Biochemist: The target is HypA, a bacterial hydrogenase maturation factor: MHELSIAQNIMDIVNEQLSVNNLSRVTKIGMRIGKLAAIEPASLKFCFEIIARDTKAEGAVLEIDSVPIRYRCNDCQLDFILDELDFICPNCMRNRLEIISGRELQVVEMEAY

The starting design is an 88-residue minibinder: GQAEYEAEVEAEAEAIIEAMAAASPEENVERSESITRAPLKPGWFYVIFVVRPRPQGGDEERRARILQFQVNPAVGARLIERLGLELQ

Co-folded model of the target and the binder:
């Protein structure tokens, strides 16, 4: 149900922009979703497809850009991209990494008419 | 430090302004900017840029493009100042 709640929020964002801009239909919705957001893209797309039926968003393409986890070591001042949660710096082997990106959940673009 | 943070805020605001310019190089479009709360990230804002085609004497279906830049309050405040916006 996490993805369903997010899909409903996306629909609210879309409806607001269609209304404010006096637009009839959205055809494309672009998103940035970080790997740490714990969102399965296929599940989100499925949920959105269902709630978009019989609305101004029916048939819209939901394009998702996956954002990797980026860390910075507070001692080395080096940045790393890791596929999983790990706070051990690969350079100094201390537990000094901090997450600097990877939690994104945002609508970045829409195309509408 | 504070100076580094402020430089990062300015750089992000500048990057967003450059992205808006790159998205609408043509003269035959209508442009608007606004700012609203970001429902998917409480405490943050969307700075919204809309590019709409103007009529060109035909009825061809022309798509509007809506860009949303999710920003923290500091970047939002900087963009409000730079773009003359009001929070809704």
């Amino acid at each position: 149900m996490h993805e369903l709640s997010i899909a409903q929020n996306i629909m609210d964002i879309v409806n607001e922009q269609l209304s404010v801009n006096n637009l009839s239909r959205v055809t494309k919705i672009g998103m940035r979703i970080g790997k740490l957001a714990a969102i399965e893209p296929a599940s989100l797309k499925f949920c959105f497809e269902i709630i978009a039926r019989d609305t101004k968003a029916e048939g819209a393409v939901l394009e998702i850009d996956s954002v990797p986890i980026r860390y910075r070591c507070n001692d080395c001042q080096l940045d790393f991209i890791l596929d999983e949660l790990d706070f051990i710096c690969p350079n100094c082997m201390r537990n000094r990494l901090e997450i600097i990106s990877g939690r994104e959940l945002q609508v970045v673009e829409m195309e509408a008419y | 430090g504070q100076a580094e943070y402020e430089a990062e805020v300015e750089a992000e605001a500048e990057a967003i302004i450059e992205a808006m310019a790159a998205a609408s190089p043509e003269e035959n479009v209508e442009r608007s900017e606004s700012i609203t709360r970001a429902p998917l990230k409480p405490g943050w804002f969307y700075v919204i840029f809309v590019v709409r085609p103007r009529p060109q004497g035909g009825d061809e279906e022309r798509r509007a493009r809506i860009l949303q830049f999710q920003v923290n309050p500091a970047v939002g405040a900087r963009l409000i100042e730079r773009l003359g916006l009001e929070l809704q």

Where do they meet?

Structural biologist: The binder's third strand pairs with a target strand, around HypA's Val108 to Ala112. Its second strand and a loop lie against the target helix bearing Asn9, Ile13, Gln17 and Asn21. Every structure and binding effect here is computed rather than measured. Each design is compared with the parent, the best design so far.

Biochemist: Take Ile66Ser in the binder's third strand. The isoleucine touches target Gln17 and Met110, and pairs with the Met110 backbone. Does the change compromise recognition?

Structural biologist: Yes, predicted recognition is severely compromised. Serine keeps the backbone pairing and hydrogen-bonds to Gln17, but loses the side-chain packing. A small polar group is probably a poor replacement for a hydrocarbon beside methionine.

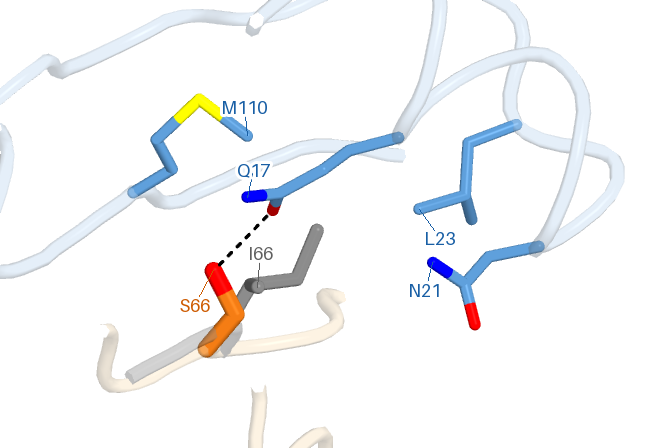
Ile66Ser near Gln17 and Met110, with the old side chain gray, the new one orange and target residues blue. Each close-up shows one of several predicted models, with close polar atoms joined by dashes; the text counts only contacts that most of the models share.

Biochemist: Pair Ile66Arg with Leu40Thr, where the loop leucine rests against target Asn9, Ile13 and Leu105. Is that a better binder?

Structural biologist: No, it is predicted to be far poorer, with no reliable placement on HypA. Both changes put polar side chains at hydrophobic contacts, but their effects cannot be separated.

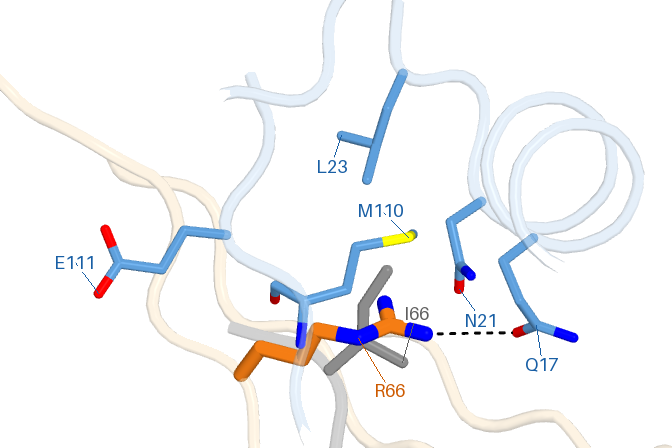
Ile66Arg with target Gln17, Asn21, Leu23, Met110 and Glu111.

Biochemist: Say we introduce Arg62Ile, at a loop residue that just grazes target Tyr113. Gain, loss or no real change?

Structural biologist: No real change is predicted. Isoleucine makes no lasting contact, and the arginine's glancing one seems dispensable. The parent stays.

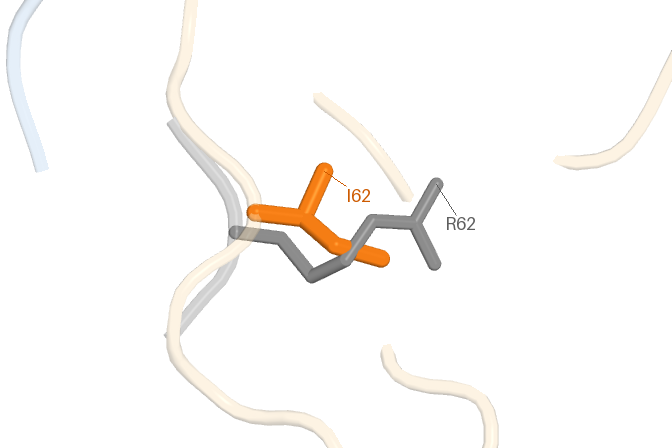
Arg62Ile, with no target residue close enough to draw.

Biochemist: Rate Lys41Arg with Ile66Leu. The loop lysine has no regular contact with HypA, while Ile66 meets target Gln17 and Met110.

Structural biologist: Most likely harmful, by the prediction. Arg41 stays clear of the target and Leu66 keeps the isoleucine's partners. Binder Gln70 loses its hydrogen bond to target Gln106, but the contacts offer no clear explanation.

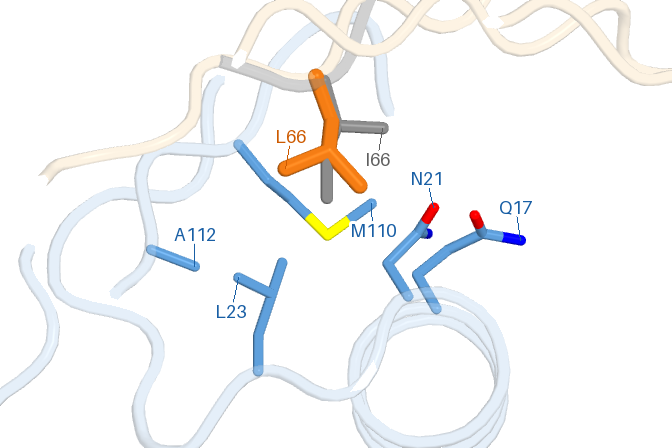
Ile66Leu with target Gln17, Asn21, Leu23, Met110 and Ala112.

Biochemist: Does reversing the charge of that same lysine, with Lys41Glu, compromise recognition?

Structural biologist: No, predicted recognition is essentially unaffected, so the parent stays. Glutamate does not engage HypA either, which probably explains why its charge matters little.

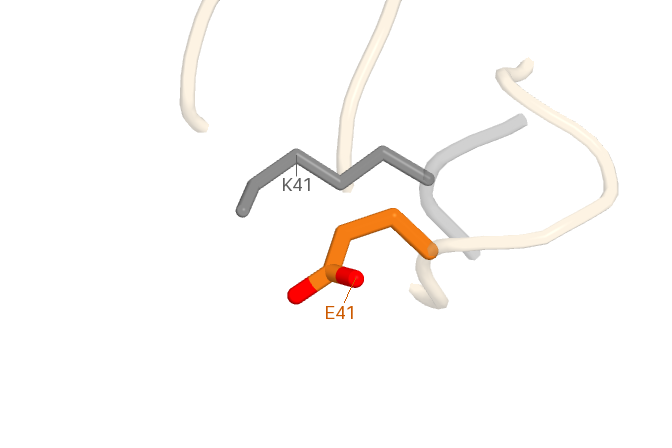
Lys41Glu, with the old binder laid onto the new pose and no target residue close enough to draw.

Biochemist: In the third strand, Ala64 touches target Leu23 and pairs with the Ala112 backbone. Is the Ala64Gln version a better binder?

Structural biologist: No, it is expected to be much poorer. Glutamine keeps both interactions, but binder Pro39, Val50 and Ile66 lose their contacts with target Ile13, Asn21 and Gln17, respectively. The longer side chain may wedge the binder away from the helix.

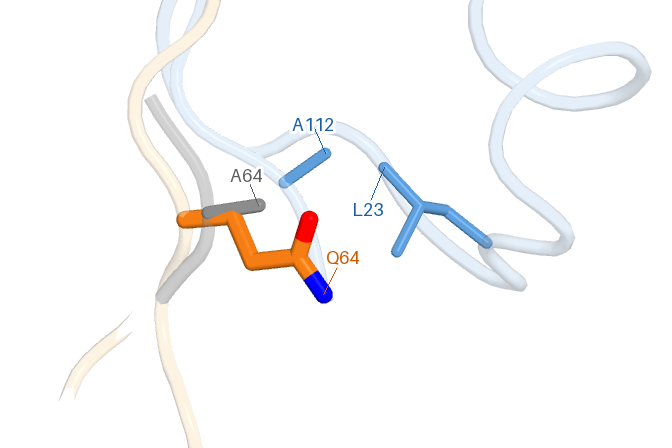
Ala64Gln with target Leu23 and Ala112.

Biochemist: Suppose we make Ile66Leu alone, beside target Gln17 and Met110. Gain, loss or no real change?

Structural biologist: A predicted loss. Leucine keeps Met110 but trades Gln17 for target Leu23, and binder Pro39 and Val50 slip off the helix. Isoleucine branches next to the backbone, which suits strands, and its shape may fit this parent better. This change could account for the earlier loss alongside Lys41Arg.

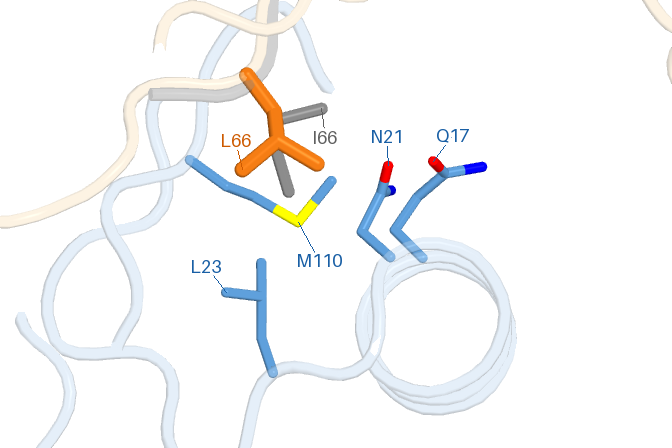
Ile66Leu with target Gln17, Asn21, Leu23 and Met110.

Biochemist: How would you rate Glu6Arg, in the binder's first helix, with Arg54Ala, in a loop? Neither original residue has a lasting contact with HypA.

Structural biologist: Beneficial, most likely, in the prediction, and this design becomes the parent. Neither new residue engages the target, and binder Arg63 loses its packing against target Thr27, so the contacts do not explain the gain. An effect on the binder's own fold is possible, but neither change can be credited alone.

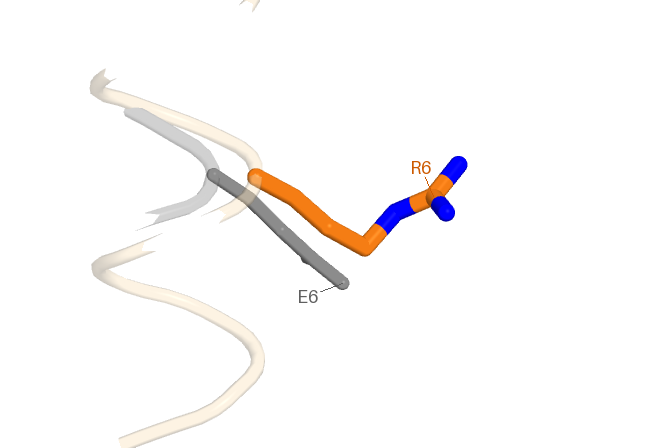
Glu6Arg, with no target residue close enough to draw.

Biochemist: Consider Leu40Tyr with Ile48Phe. Leu40 meets target Asn9, Ile13 and Leu105, and Ile48, in the second strand, meets Gln17. Is recognition compromised?

Structural biologist: No, it is predicted to be about the same, and the parent stays. Tyrosine gives up Ile13 and Leu105 but keeps Asn9 and hydrogen-bonds to target Asp12. Phenylalanine covers both Ile13 and Gln17. Binder Tyr46 and Gln68 lose hydrogen bonds to the target's Val107 backbone, so gains and losses may cancel.

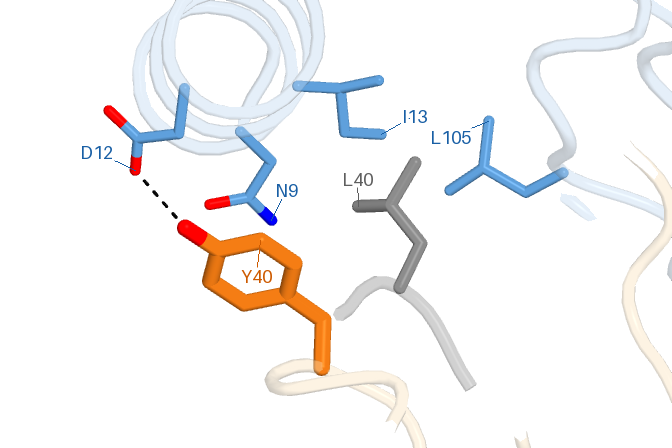
Leu40Tyr with target Asn9, Asp12, Ile13 and Leu105.

Biochemist: At that same patch of Asn9, Ile13 and Leu105, does Leu40Ile make a better binder?

Structural biologist: No, a poorer one is predicted. Isoleucine fails to hold the patch, and neighbouring Pro39 loses target Ile13. A salt bridge appears between binder Glu8 and target Arg72, evidently without compensating. Hydrophobicity alone seems insufficient: leucine carries its bulk farther from the backbone, which may provide the necessary reach.

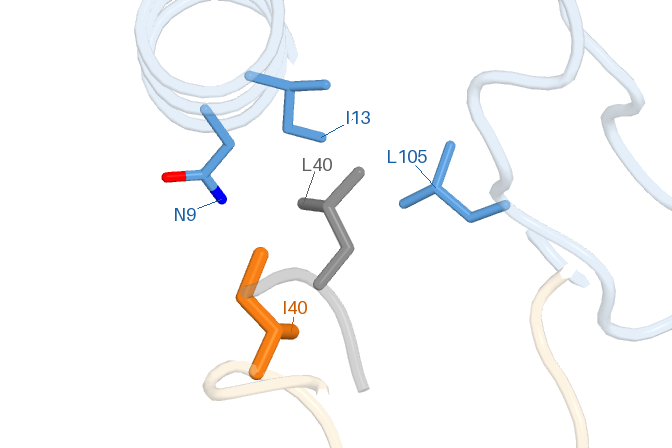
Leu40Ile with target Asn9, Ile13 and Leu105.

Biochemist: Say we combine Tyr46Ile and Leu67Ser. The second-strand tyrosine hydrogen-bonds to the backbone of target Val107, and the third-strand leucine lies against Glu109. Gain, loss or no real change?

Structural biologist: A loss, as modelled. Isoleucine has no hydroxyl for that bond and falls out of contact, while serine only brushes target Val108 and Glu109. Binder Gln68 also loses its bond to Val107 and its packing against Met110. Either change could be responsible.

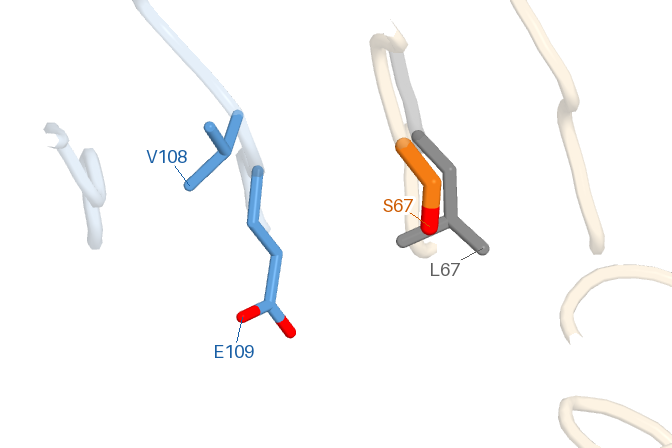
Leu67Ser with target Val108 and Glu109.

Biochemist: Rate Gln70Ser. This third-strand glutamine lies against target Gln106 and hydrogen-bonds to it.

Structural biologist: The prediction says harmful, most likely. Serine is polar but apparently too short to reach. Binder Leu40 also loses target Leu105, and Tyr46 its bond to Val107, suggesting that the glutamine steadies this end of the interface.

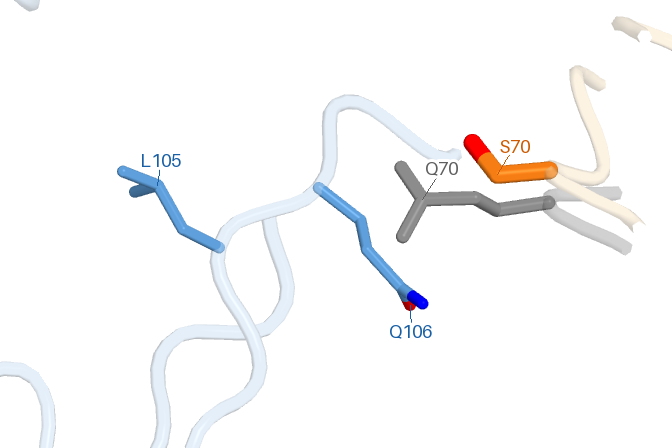
Gln70Ser with target Leu105 and Gln106.

Biochemist: Arg65 forms a salt bridge with target Glu109, next to Ile66 on target Met110. Does Arg65Tyr with Ile66Thr compromise recognition?

Structural biologist: Yes, severely: the prediction finds no dependable binding arrangement. Tyrosine removes the positive charge, and threonine keeps the branching but is smaller and more polar. Both could plausibly hurt, and this design cannot apportion the loss.

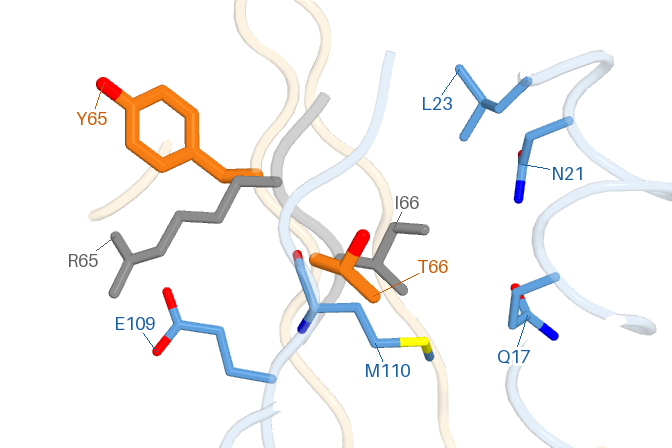
Ile66Thr and Arg65Tyr laid onto the earlier design's pose, with target Gln17, Asn21, Leu23, Glu109 and Met110.

Biochemist: In the third strand, Gln68 touches target Val107, Val108 and Met110. It hydrogen-bonds to the Val107 backbone and pairs with Val108. Is the Gln68Phe version a better binder?

Structural biologist: Yes, it is predicted to be better, and it becomes the parent. Phenylalanine gives up the Val107 hydrogen bond but keeps the strand pairing and packing, adding target Ile13, Gln17 and Glu109. Binder Ile66 no longer touches Gln17. The ring probably fills the largely hydrophobic groove between HypA's helix and strand, repaying the lost bond.

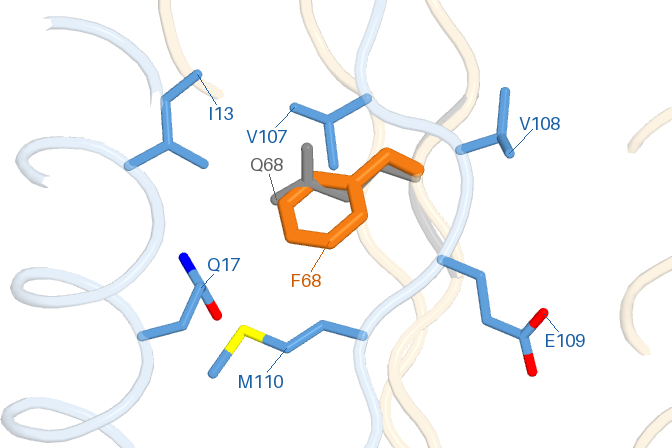
Gln68Phe with target Ile13, Gln17, Val107, Val108, Glu109 and Met110.

Biochemist: Suppose we introduce Arg63Glu. In this parent, the loop arginine only skims target Thr27, Ala112 and Tyr113. Gain, loss or no real change?

Structural biologist: A large predicted loss, with no convincing pose for the complex. Those light contacts hardly explain it, but charge might. The arginine forms a salt bridge with target Glu111 in the starting design, and a glutamate could be repelled by that acidic stretch.

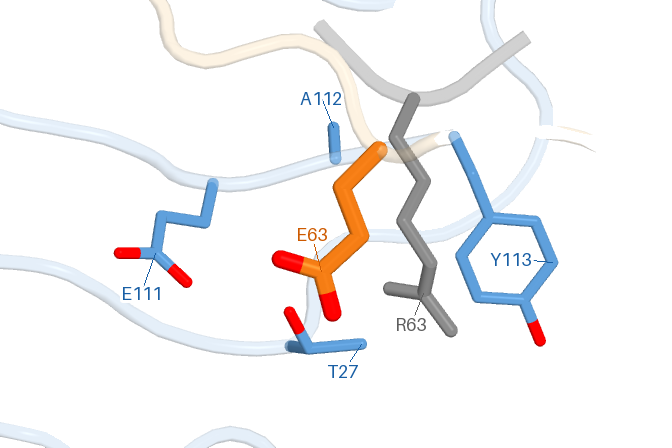
Arg63Glu with target Thr27, Glu111, Ala112 and Tyr113.

Biochemist: How do you rate Thr36Val, in the first strand, where threonine makes marginal contact with target Glu16?

Structural biologist: Most likely neutral, according to the prediction, so the threonine stays. Valine has a similar shape without the hydroxyl and makes no consistent contact. This peripheral interaction seems to contribute little.

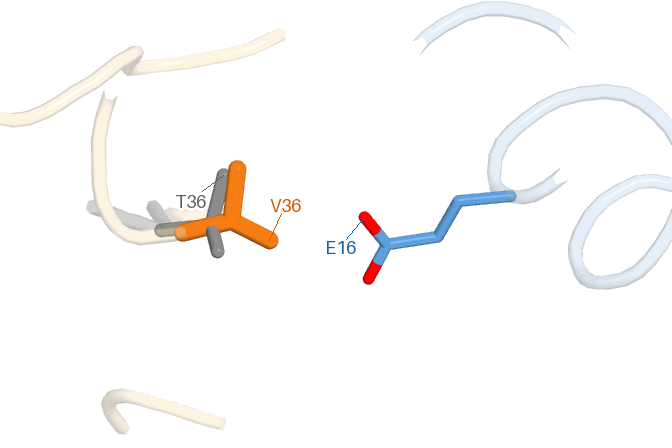
Thr36Val with target Glu16.

Biochemist: Lys41 still has no regular partner on HypA. Does Lys41Arg alone compromise recognition?

Structural biologist: No, predicted recognition is much the same, and the parent stays. Arginine finds no partner either, although binder Gln70 loses its hydrogen bond to target Gln106. Together with the glutamate result, this suggests a tolerant position.

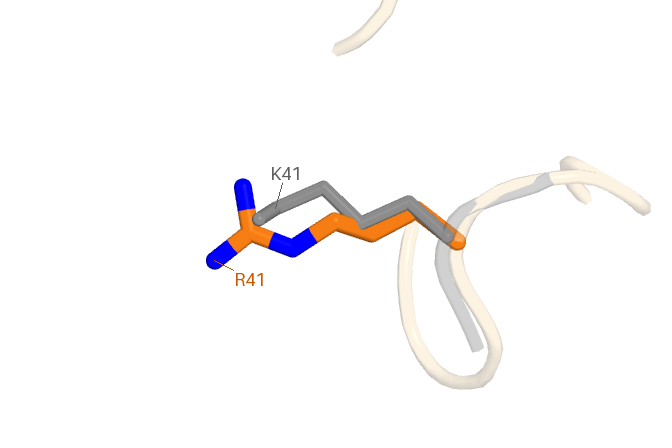
Lys41Arg, with no target residue close enough to draw.

Biochemist: Ala38, in the same loop, makes no persistent contact with HypA. Does Ala38Asp give a better binder?

Structural biologist: Yes, it is predicted to bind better and becomes the parent. Aspartate itself only grazes target Ile13. However, binder Pro39 now reaches target Asn9, and Tyr46 settles against Ile13 and Val107. The benefit is probably indirect, perhaps from a loop shape that seats those residues more closely.

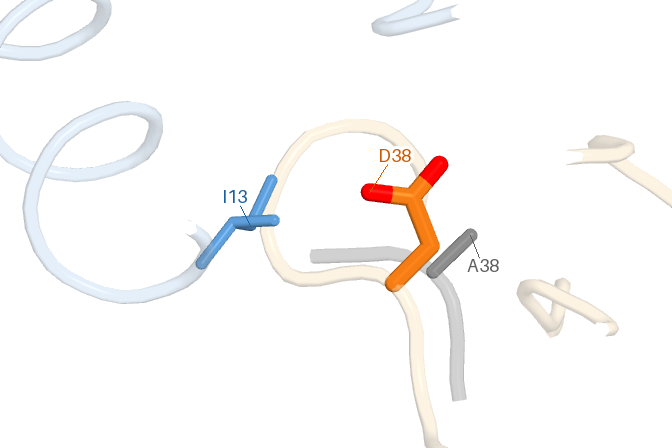
Ala38Asp with target Ile13.

Biochemist: Say we combine Val50Thr and Ile66Leu. The second-strand valine rests against target Asn21, and Ile66 now touches Met110 and pairs with its backbone. Gain, loss or no real change?

Structural biologist: No real change is predicted, so neither is kept. Threonine makes only faint contact with Asn21. Leucine preserves the backbone pairing but leans on target Gln17 instead of Met110. Its earlier penalty may depend on the surroundings, which now include Phe68, or be offset by the threonine.

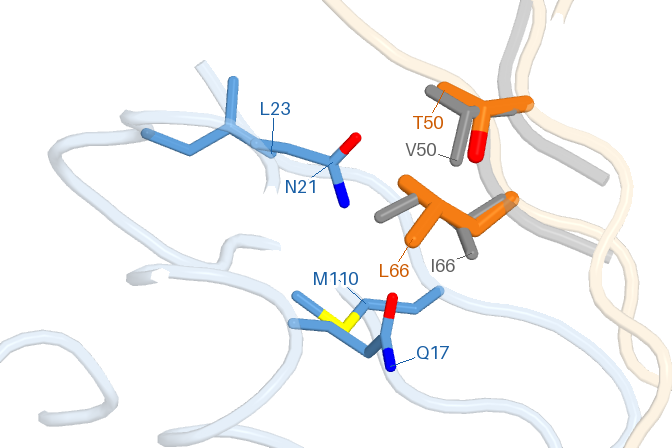
Ile66Leu and Val50Thr with target Gln17, Asn21, Leu23 and Met110.

Biochemist: Which design comes out best overall?

Structural biologist: The one carrying Glu6Arg, Arg54Ala, Gln68Phe and Ala38Asp. It is predicted to bind far better than the starting design, with a confidently modelled interface. Its sequence is: GQAEYRAEVEAEAEAIIEAMAAASPEENVERSESITRDPLKPGWFYVIFVVRPAPQGGDEERRARILFFQVNPAVGARLIERLGLELQ

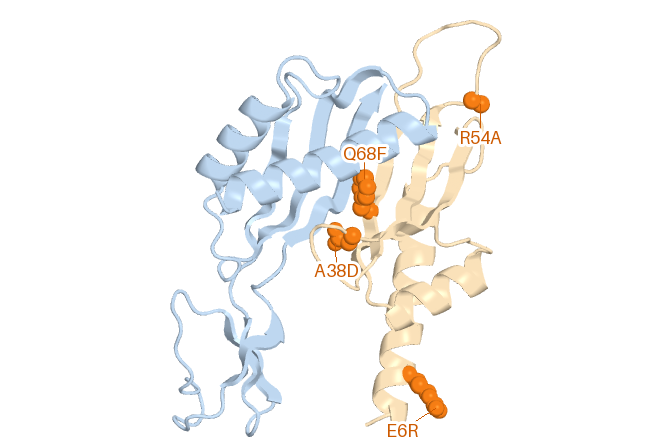
The whole final complex, with the target pale blue, the binder pale orange and side chains that differ from the start as orange spheres.

Biochemist: So what does HypA want from a binder?

Structural biologist: The predictions favor a strand whose positions 64, 66 and 68 pair with the backbone of target Ala112, Met110 and Val108. They favor a small alanine at 64 beside target Leu23, a hydrophobic residue at 66, with isoleucine the safest, and phenylalanine at 68 bridging target helix and strand. Binder Gln70 supplies polar reach to target Gln106, and Leu40 covers target Ile13 and Leu105, with Asp38 apparently helping its loop indirectly.

Binder Tyr46, Arg65 and Leu67 look worth retaining, though each is changed only alongside another residue. Positions 36, 41 and 62 tolerate the substitutions considered. The predictions argue against polar residues at 66, glutamine's bulk at 64, isoleucine at 40, a short side chain at 70, and negative charge at 63 near target Glu111.